A minibinder for a DUF3168 domain-containing protein

The target was a DUF3168 domain-containing protein with this sequence: MQDVYDYYFRLSKKSGYNTYDYLPPQSEKVKYPFVYIGNLEEIPSQTKTNLTGSVVLNIDCWGTPKQRLIISEMVERFFYASIGRVNTENYHFYGNAQQQSKRMQLDTSVPNSTLMRGMVTIELQIL

The starting binder had this sequence: NNNFELSDEEAVGFAKMLAEDIEDPDFDLEQLASQIKEILKATSSKVLLKALSKVYKKLEKKLQ

All structures and binding outcomes described here were computed, not measured.

In simulations of the complex, the F14L variant bound more favorably than the starting design. Phe14, in the binder's first helix, had rested against target Glu76 and Tyr80, whereas leucine kept only Tyr80. Binder Phe4 and Leu6 gained nonpolar contacts, although Asn2 and Asn3 lost their hydrogen bonds to target Lys102. The smaller side chain may have let nearby residues settle against the target. This variant became the working design.

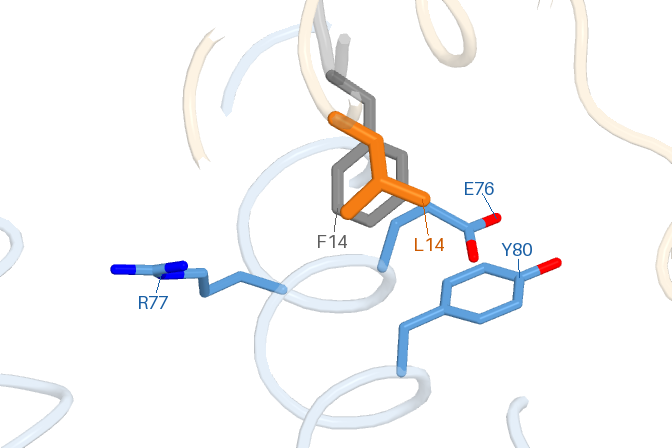
F14L is shown with the old side chain in gray, the new one in orange, and target Glu76, Arg77 and Tyr80 in blue. In every panel, a dashed line is a polar contact in that particular model; some don't hold up in repeat predictions, and the text doesn't count them.

For F27E+D28L, the predicted consequence was much worse binding. In the loop after the first helix, binder Phe27 had lain against target Leu11 and Lys14, while binder Asp28 only grazed target Asn87. The variant could not be placed reliably on the target, so its contacts were unknown. Putting a charge where a ring had covered nonpolar surface was a plausible cause, but the substitutions were not tested separately.

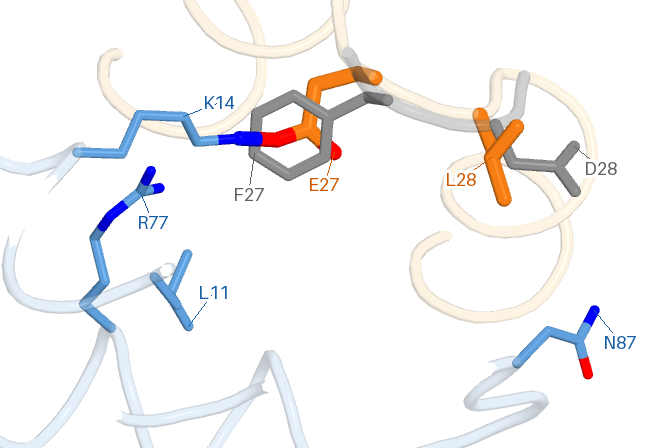
F27E+D28L is shown with target Leu11, Lys14, Arg77 and Asn87.

The binder carrying E5A far outperformed the working design in predicted binding. Position 5, in the binder's N-terminal loop, made only glancing contact as either residue. The larger change was nearby, where binder Asn2 and Asn3 regained their hydrogen bonds to the backbone of target Lys102, while binder Phe4 and Glu38 gave up some packing. Alanine probably helped indirectly, by letting the loop align with the target strand. E5A was carried forward.

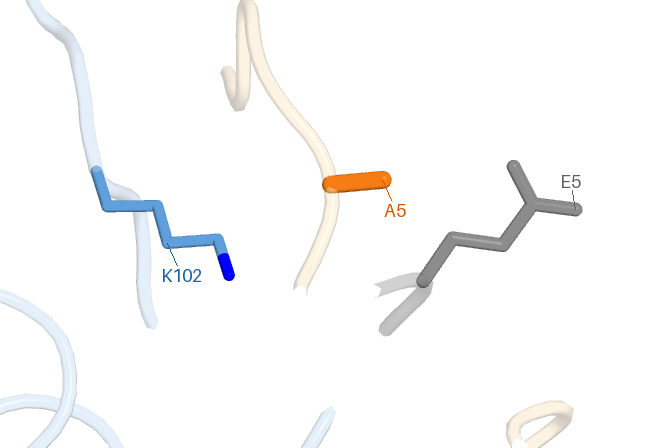
E5A is shown with target Lys102.

With L6I introduced, the working design remained by far the better predicted binder. Leu6, in the same loop, had touched target Glu76 and Tyr80, but isoleucine reached only Glu76. Binder Asn2 let go of target Lys102, and binder Asn3 traded its backbone pairing for other contacts. Isoleucine branches closer to the main chain than leucine does, which may have distorted the loop.

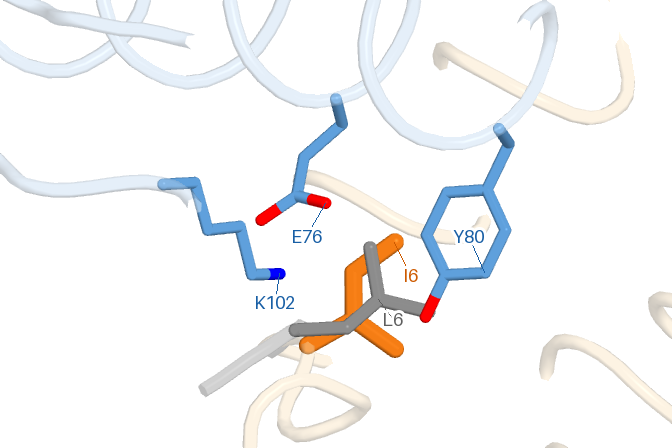
L6I is shown with target Glu76, Tyr80 and Lys102.

When the binder was modified by D26Y, its predicted affinity fell. Asp26, in the loop between the first two helices, had formed a salt bridge with target Lys14. Tyrosine still lay against the lysine but had no charge to offer it, suggesting that the ion pair mattered more than added bulk.

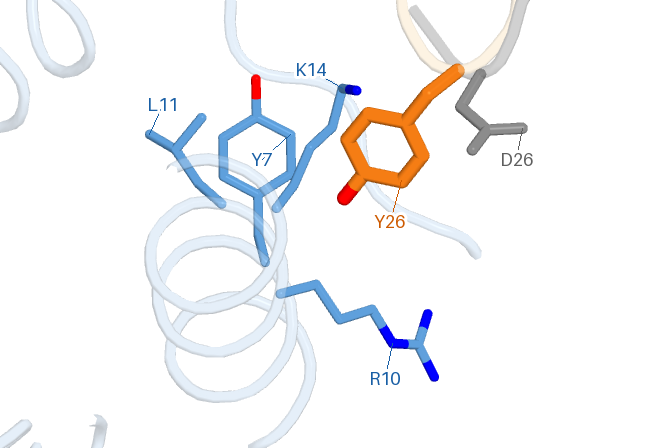
D26Y is shown with target Tyr7, Arg10, Leu11 and Lys14.

In the modelled complex, the N3S variant bound far less favorably than the working design. Binder Asn3 had paired backbone to backbone with target Lys102, leaned on Arg103 and hydrogen bonded to the backbone of Met104. Serine merely brushed Met104, and binder Asn2 also lost its hydrogen bond. The shorter side chain apparently could not hold the loop along the strand.

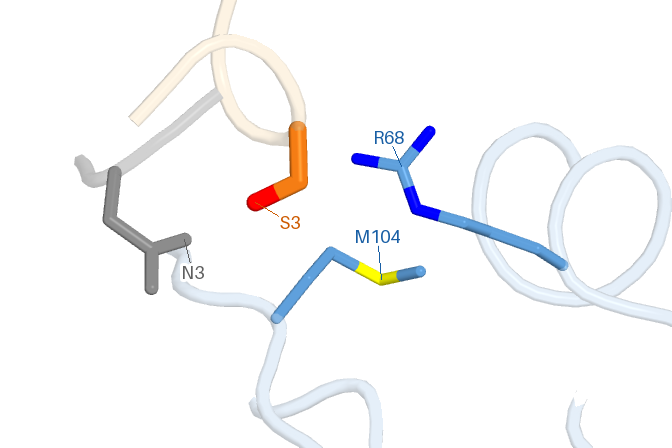
N3S is shown with target Arg68 and Met104, with the earlier binder superimposed on the new pose.

The computed effect of G13R+L48F was improved binding. Gly13, in the first helix, had made no lasting contact, whereas arginine reached target Glu73 and formed a salt bridge. In the third helix, binder Phe48 met target Tyr80 as leucine had, now offering an aromatic ring. Binder Leu14 also gained contact with target Arg77. Either substitution could have supplied the benefit, and both entered the working design.

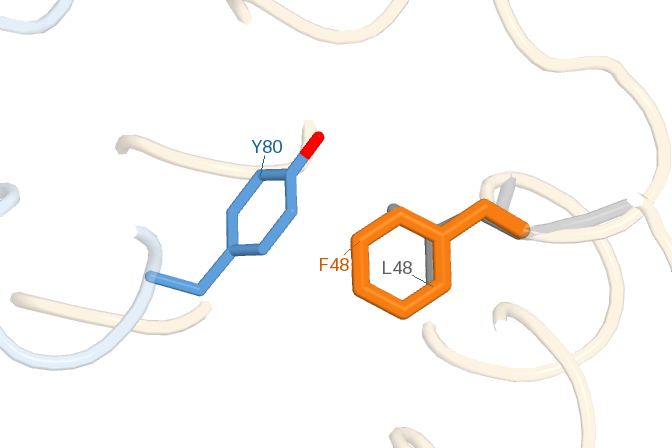
L48F is shown with target Tyr80.

The binder carrying L6W fell far short of the working design in predicted binding. Tryptophan kept the contact with target Tyr80 but lost the packing and backbone hydrogen bond that binder Leu6 had made with target Glu76. Binder Asn2 and Asn3 again lost their bonds to target Lys102. The indole was probably too large to fit without displacing the loop.

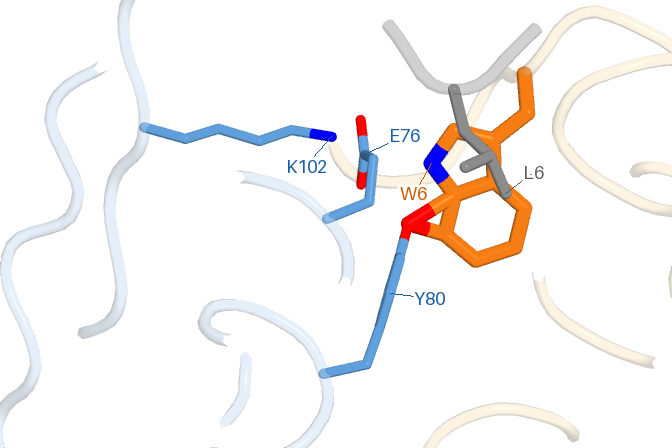
L6W is shown with target Glu76, Tyr80 and Lys102.

Against F4H+L18V, the working design was predicted to be much the better binder. Binder Phe4 had nestled between target Val75 and Glu76 on a helix and Lys102, Arg103 and Met104 on a strand. The smaller, more polar histidine only skimmed Lys102. In the first helix, shortening binder Leu18 removed a marginal contact with target Arg77. The vacated Phe4 site seemed the likelier cause, though it was not isolated.

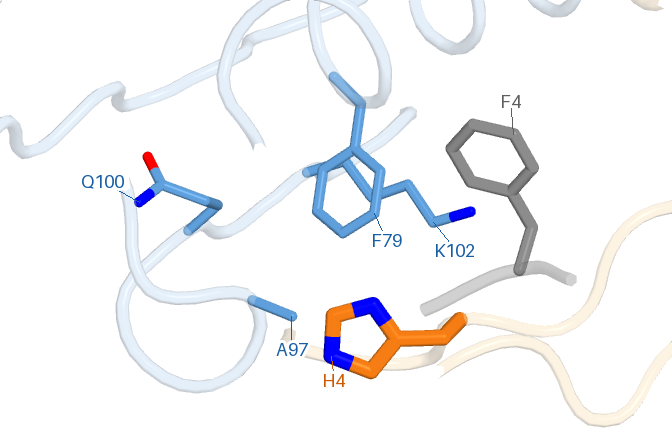
F4H is shown with target Phe79, Ala97, Gln100 and Lys102, with the earlier binder superimposed on the new pose.

With the substitution N3Y, the binder's computed affinity dropped sharply. Tyrosine made only faint contact with target Lys102 and kept none of the hydrogen bonds of binder Asn3. Binder Asn2, Glu38 and Ile39 lost contacts too. Since both a smaller and a larger residue had fared badly, the site appeared to favor the particular length and amide group of asparagine.

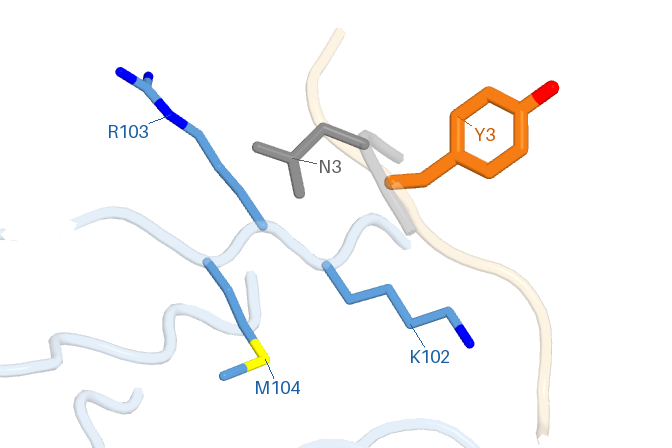
N3Y is shown with target Lys102, Arg103 and Met104.

In simulations, the N1M+R13P variant bound far less favorably than the working design. Binder Asn1 had hardly engaged the target, and methionine found no stable partner. Binder Pro13 still touched target Glu73 but could not form the salt bridge, and binder Asn2 and Asn3 lost their bonds to target Lys102. Proline lacks a backbone amide hydrogen and may have disturbed the first helix, although its share of the loss was uncertain.

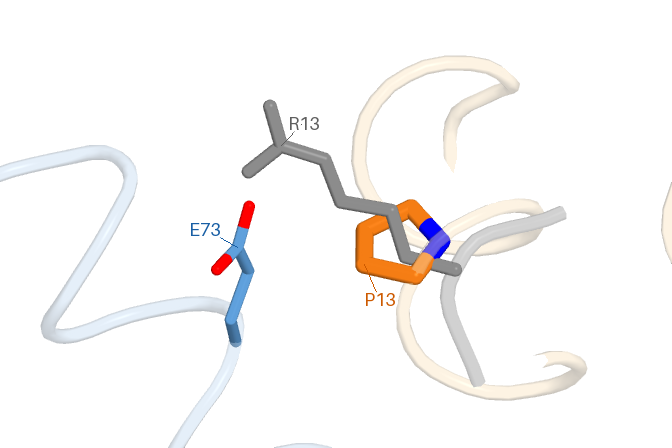
R13P is shown with target Glu73.

L6I was tried again, now alongside Arg13 and Phe48, and predicted binding worsened. Isoleucine once more stayed against target Glu76 and lost Tyr80, and the backbone hydrogen bond to Glu76 disappeared as well. The loop found new hydrogen bonds but gave up its original pairing with target Lys102. The penalty was smaller than before, yet leucine was favored in both backgrounds.

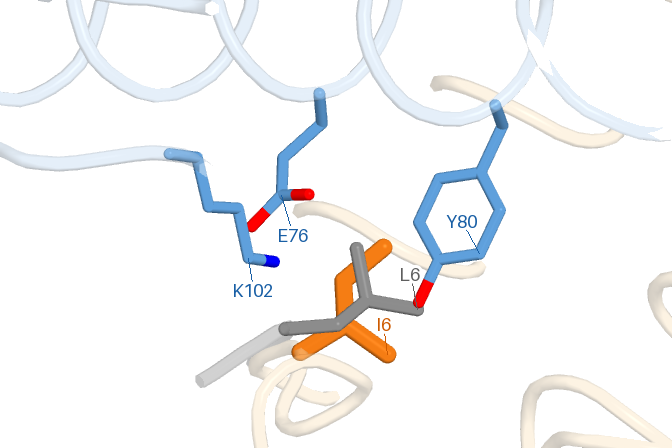
L6I is shown in this later background with target Glu76, Tyr80 and Lys102.

The binder carrying R13N roughly matched the working design in predicted binding. Asparagine replaced the salt bridge to target Glu73 with a hydrogen bond, and binder Glu10 gained packing against target Ser72. A neutral polar partner thus seemed sufficient, suggesting that lost charge alone did not explain the proline-containing variant. Arg13 was retained.

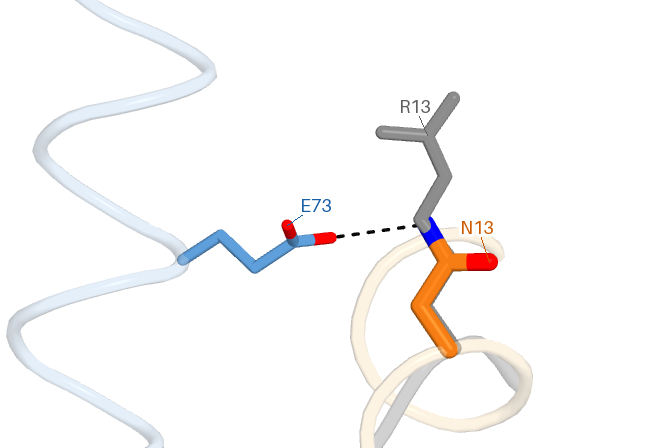
R13N is shown with target Glu73.

With A42L+F48W in place, the working design stayed far ahead in modelled binding. Leucine in the second helix turned a slight contact with target Ala97 into a fuller one, and binder Trp48 still met target Tyr80. However, binder Asn2 lost its hold on target Lys102, and binder Asn3 left target Arg103. Extra bulk at either position may have shifted the N-terminal loop.

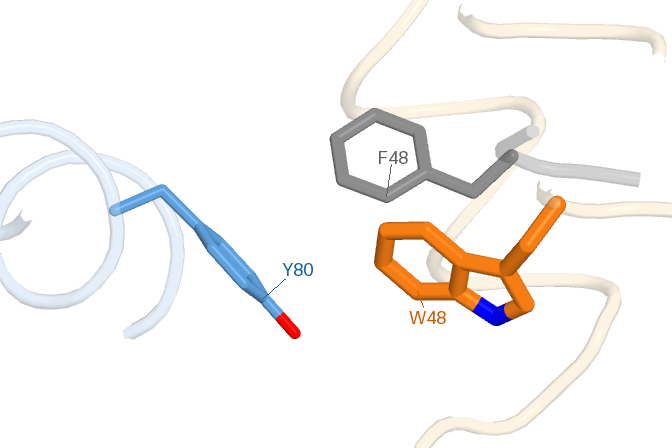
F48W is shown with target Tyr80.

When the binder was altered by N2H+I39V, its expected affinity fell steeply. Binder Asn2 had bonded to target Lys102, but histidine paired its backbone with target Met104 instead, and binder Asn3 lost its hydrogen bonds to both. Val39, in the second helix, preserved isoleucine's contacts with target Tyr80 and Ile83. This pointed to a slipped register along the strand, without excluding a cost from valine.

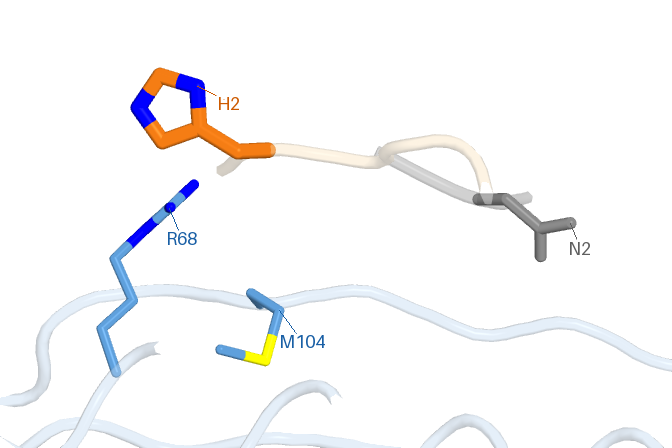
N2H is shown with target Arg68 and Met104, with the earlier binder superimposed on the new pose.

In the simulated complex, the Q35N variant bound about as favorably as the working design. Gln35, in the second helix, had hydrogen bonded to the backbone of target Ala81, and the shorter amide bonded to the backbones of target Tyr80 and Ile83 instead. One arrangement apparently compensated for the other, and Gln35 was kept.

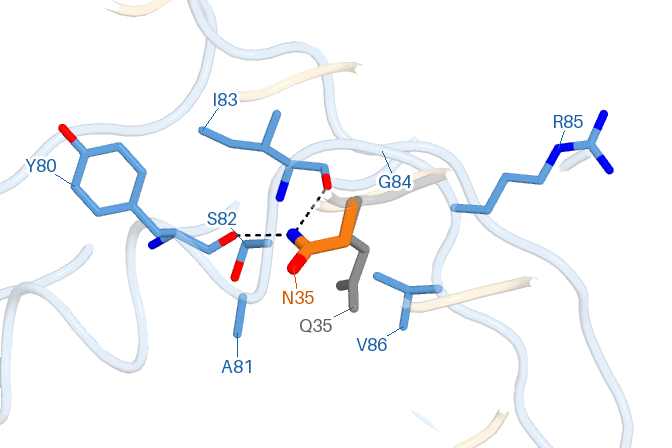
Q35N is shown with the target segment from Tyr80 to Val86.

The predicted result of I39W was much weaker binding. Tryptophan kept the contacts of binder Ile39 with target Tyr80 and Ile83 and added hydrogen bonds to their backbones. Other packing appeared elsewhere, while binder Ser34 lost its bond to the backbone of target Arg85. These contacts did not explain so large a decline.

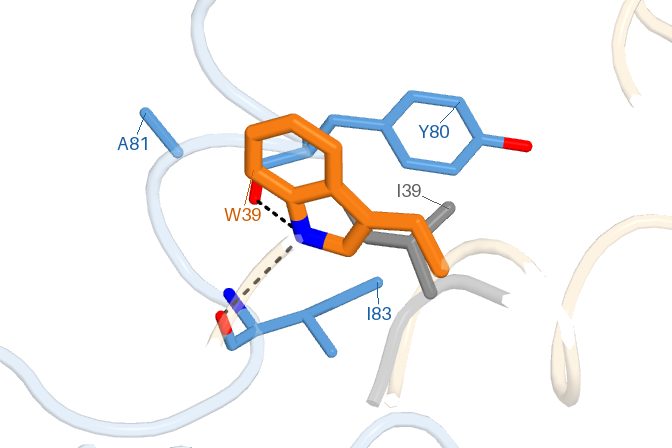
I39W is shown with target Tyr80, Ala81 and Ile83.

The binder carrying F4M+F27L greatly underperformed the working design in computed binding. Methionine kept all the partners of binder Phe4 and added target Ser72. Binder Leu27 retained target Lys14 but no longer reached Leu11, and binder Asp26 lost its packing against that lysine. Each substitution removed a broad, rigid ring, so hydrophobicity alone was probably insufficient at one or both sites.

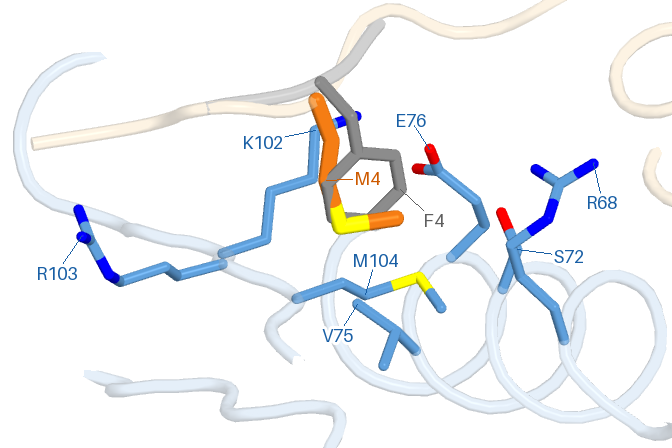
F4M is shown with target Arg68, Ser72, Val75, Glu76, Lys102, Arg103 and Met104.

After the reversion L14F, the working design remained much the stronger predicted binder. Phenylalanine kept leucine's contacts with target Arg77 and Tyr80 and added Glu76, and binder Gln35 gained contacts as well. These gains did not account for the loss, though the ring may have crowded the acidic Glu76. The result agreed with the earlier preference for leucine.

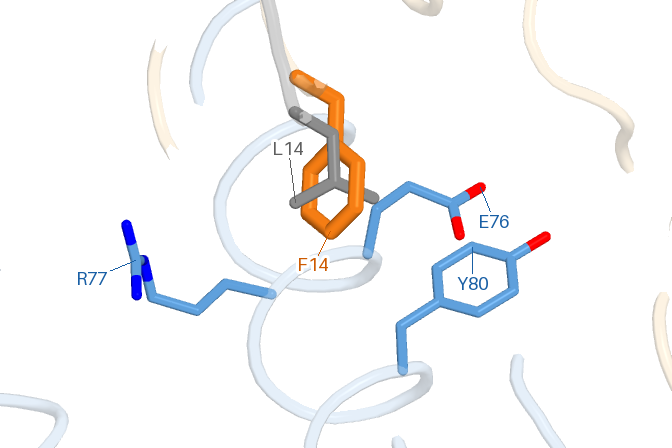
L14F is shown with target Glu76, Arg77 and Tyr80.

The best design overall carried E5A+G13R+F14L+L48F. It had a confidently modelled interface and was predicted to bind far better than the starting design. Its sequence was: NNNFALSDEEAVRLAKMLAEDIEDPDFDLEQLASQIKEILKATSSKVFLKALSKVYKKLEKKLQ

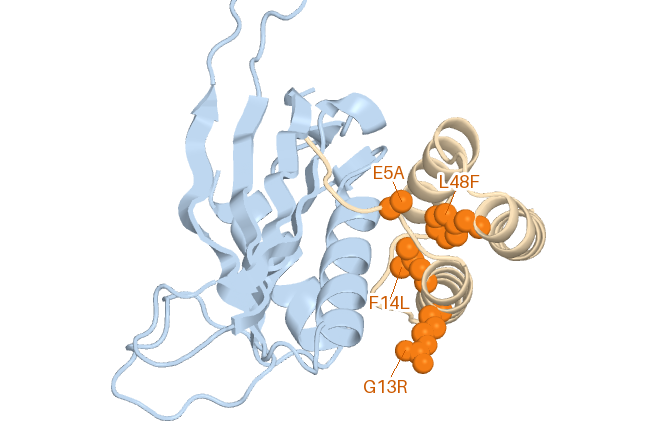
The final complex is shown with the target in pale blue, the binder in pale orange and the side chains changed by E5A+G13R+F14L+L48F as orange spheres.

The predictions favored a binder whose N-terminal loop lay along the target strand from Lys102 to Met104. Binder Asn2 and Asn3 supplied the hydrogen bonds, Phe4 sat between that strand and the adjacent helix, and Leu6 spanned target Glu76 and Tyr80. Alanine was preferred to glutamate at binder position 5. Around target Tyr80, the favored binder residues were the medium-sized aliphatics Leu14 and Ile39, together with Phe48, whose benefit was never separated from that of Arg13.

Elsewhere, the models favored arginine or asparagine at binder position 13 opposite target Glu73, and accepted either amide at position 35 against the target backbone. Binder Asp26 complemented target Lys14, while binder Phe27 covered that lysine and target Leu11. Binder Asp21 and Asp24 also formed salt bridges, and Glu10, Gln31, Ser34 and Glu38 formed hydrogen bonds, but these were never varied.

The predictions argued against serine or tyrosine at binder position 3, isoleucine or tryptophan at 6, large rings at 14 and 39, and tyrosine in place of the charge at 26. Paired substitutions gave less certain warnings against proline in the first helix and against removing the rings at 4 and 27. Added contacts often failed to improve predicted binding, and many of the largest losses coincided with a disturbed pairing between the N-terminal loop and the target strand.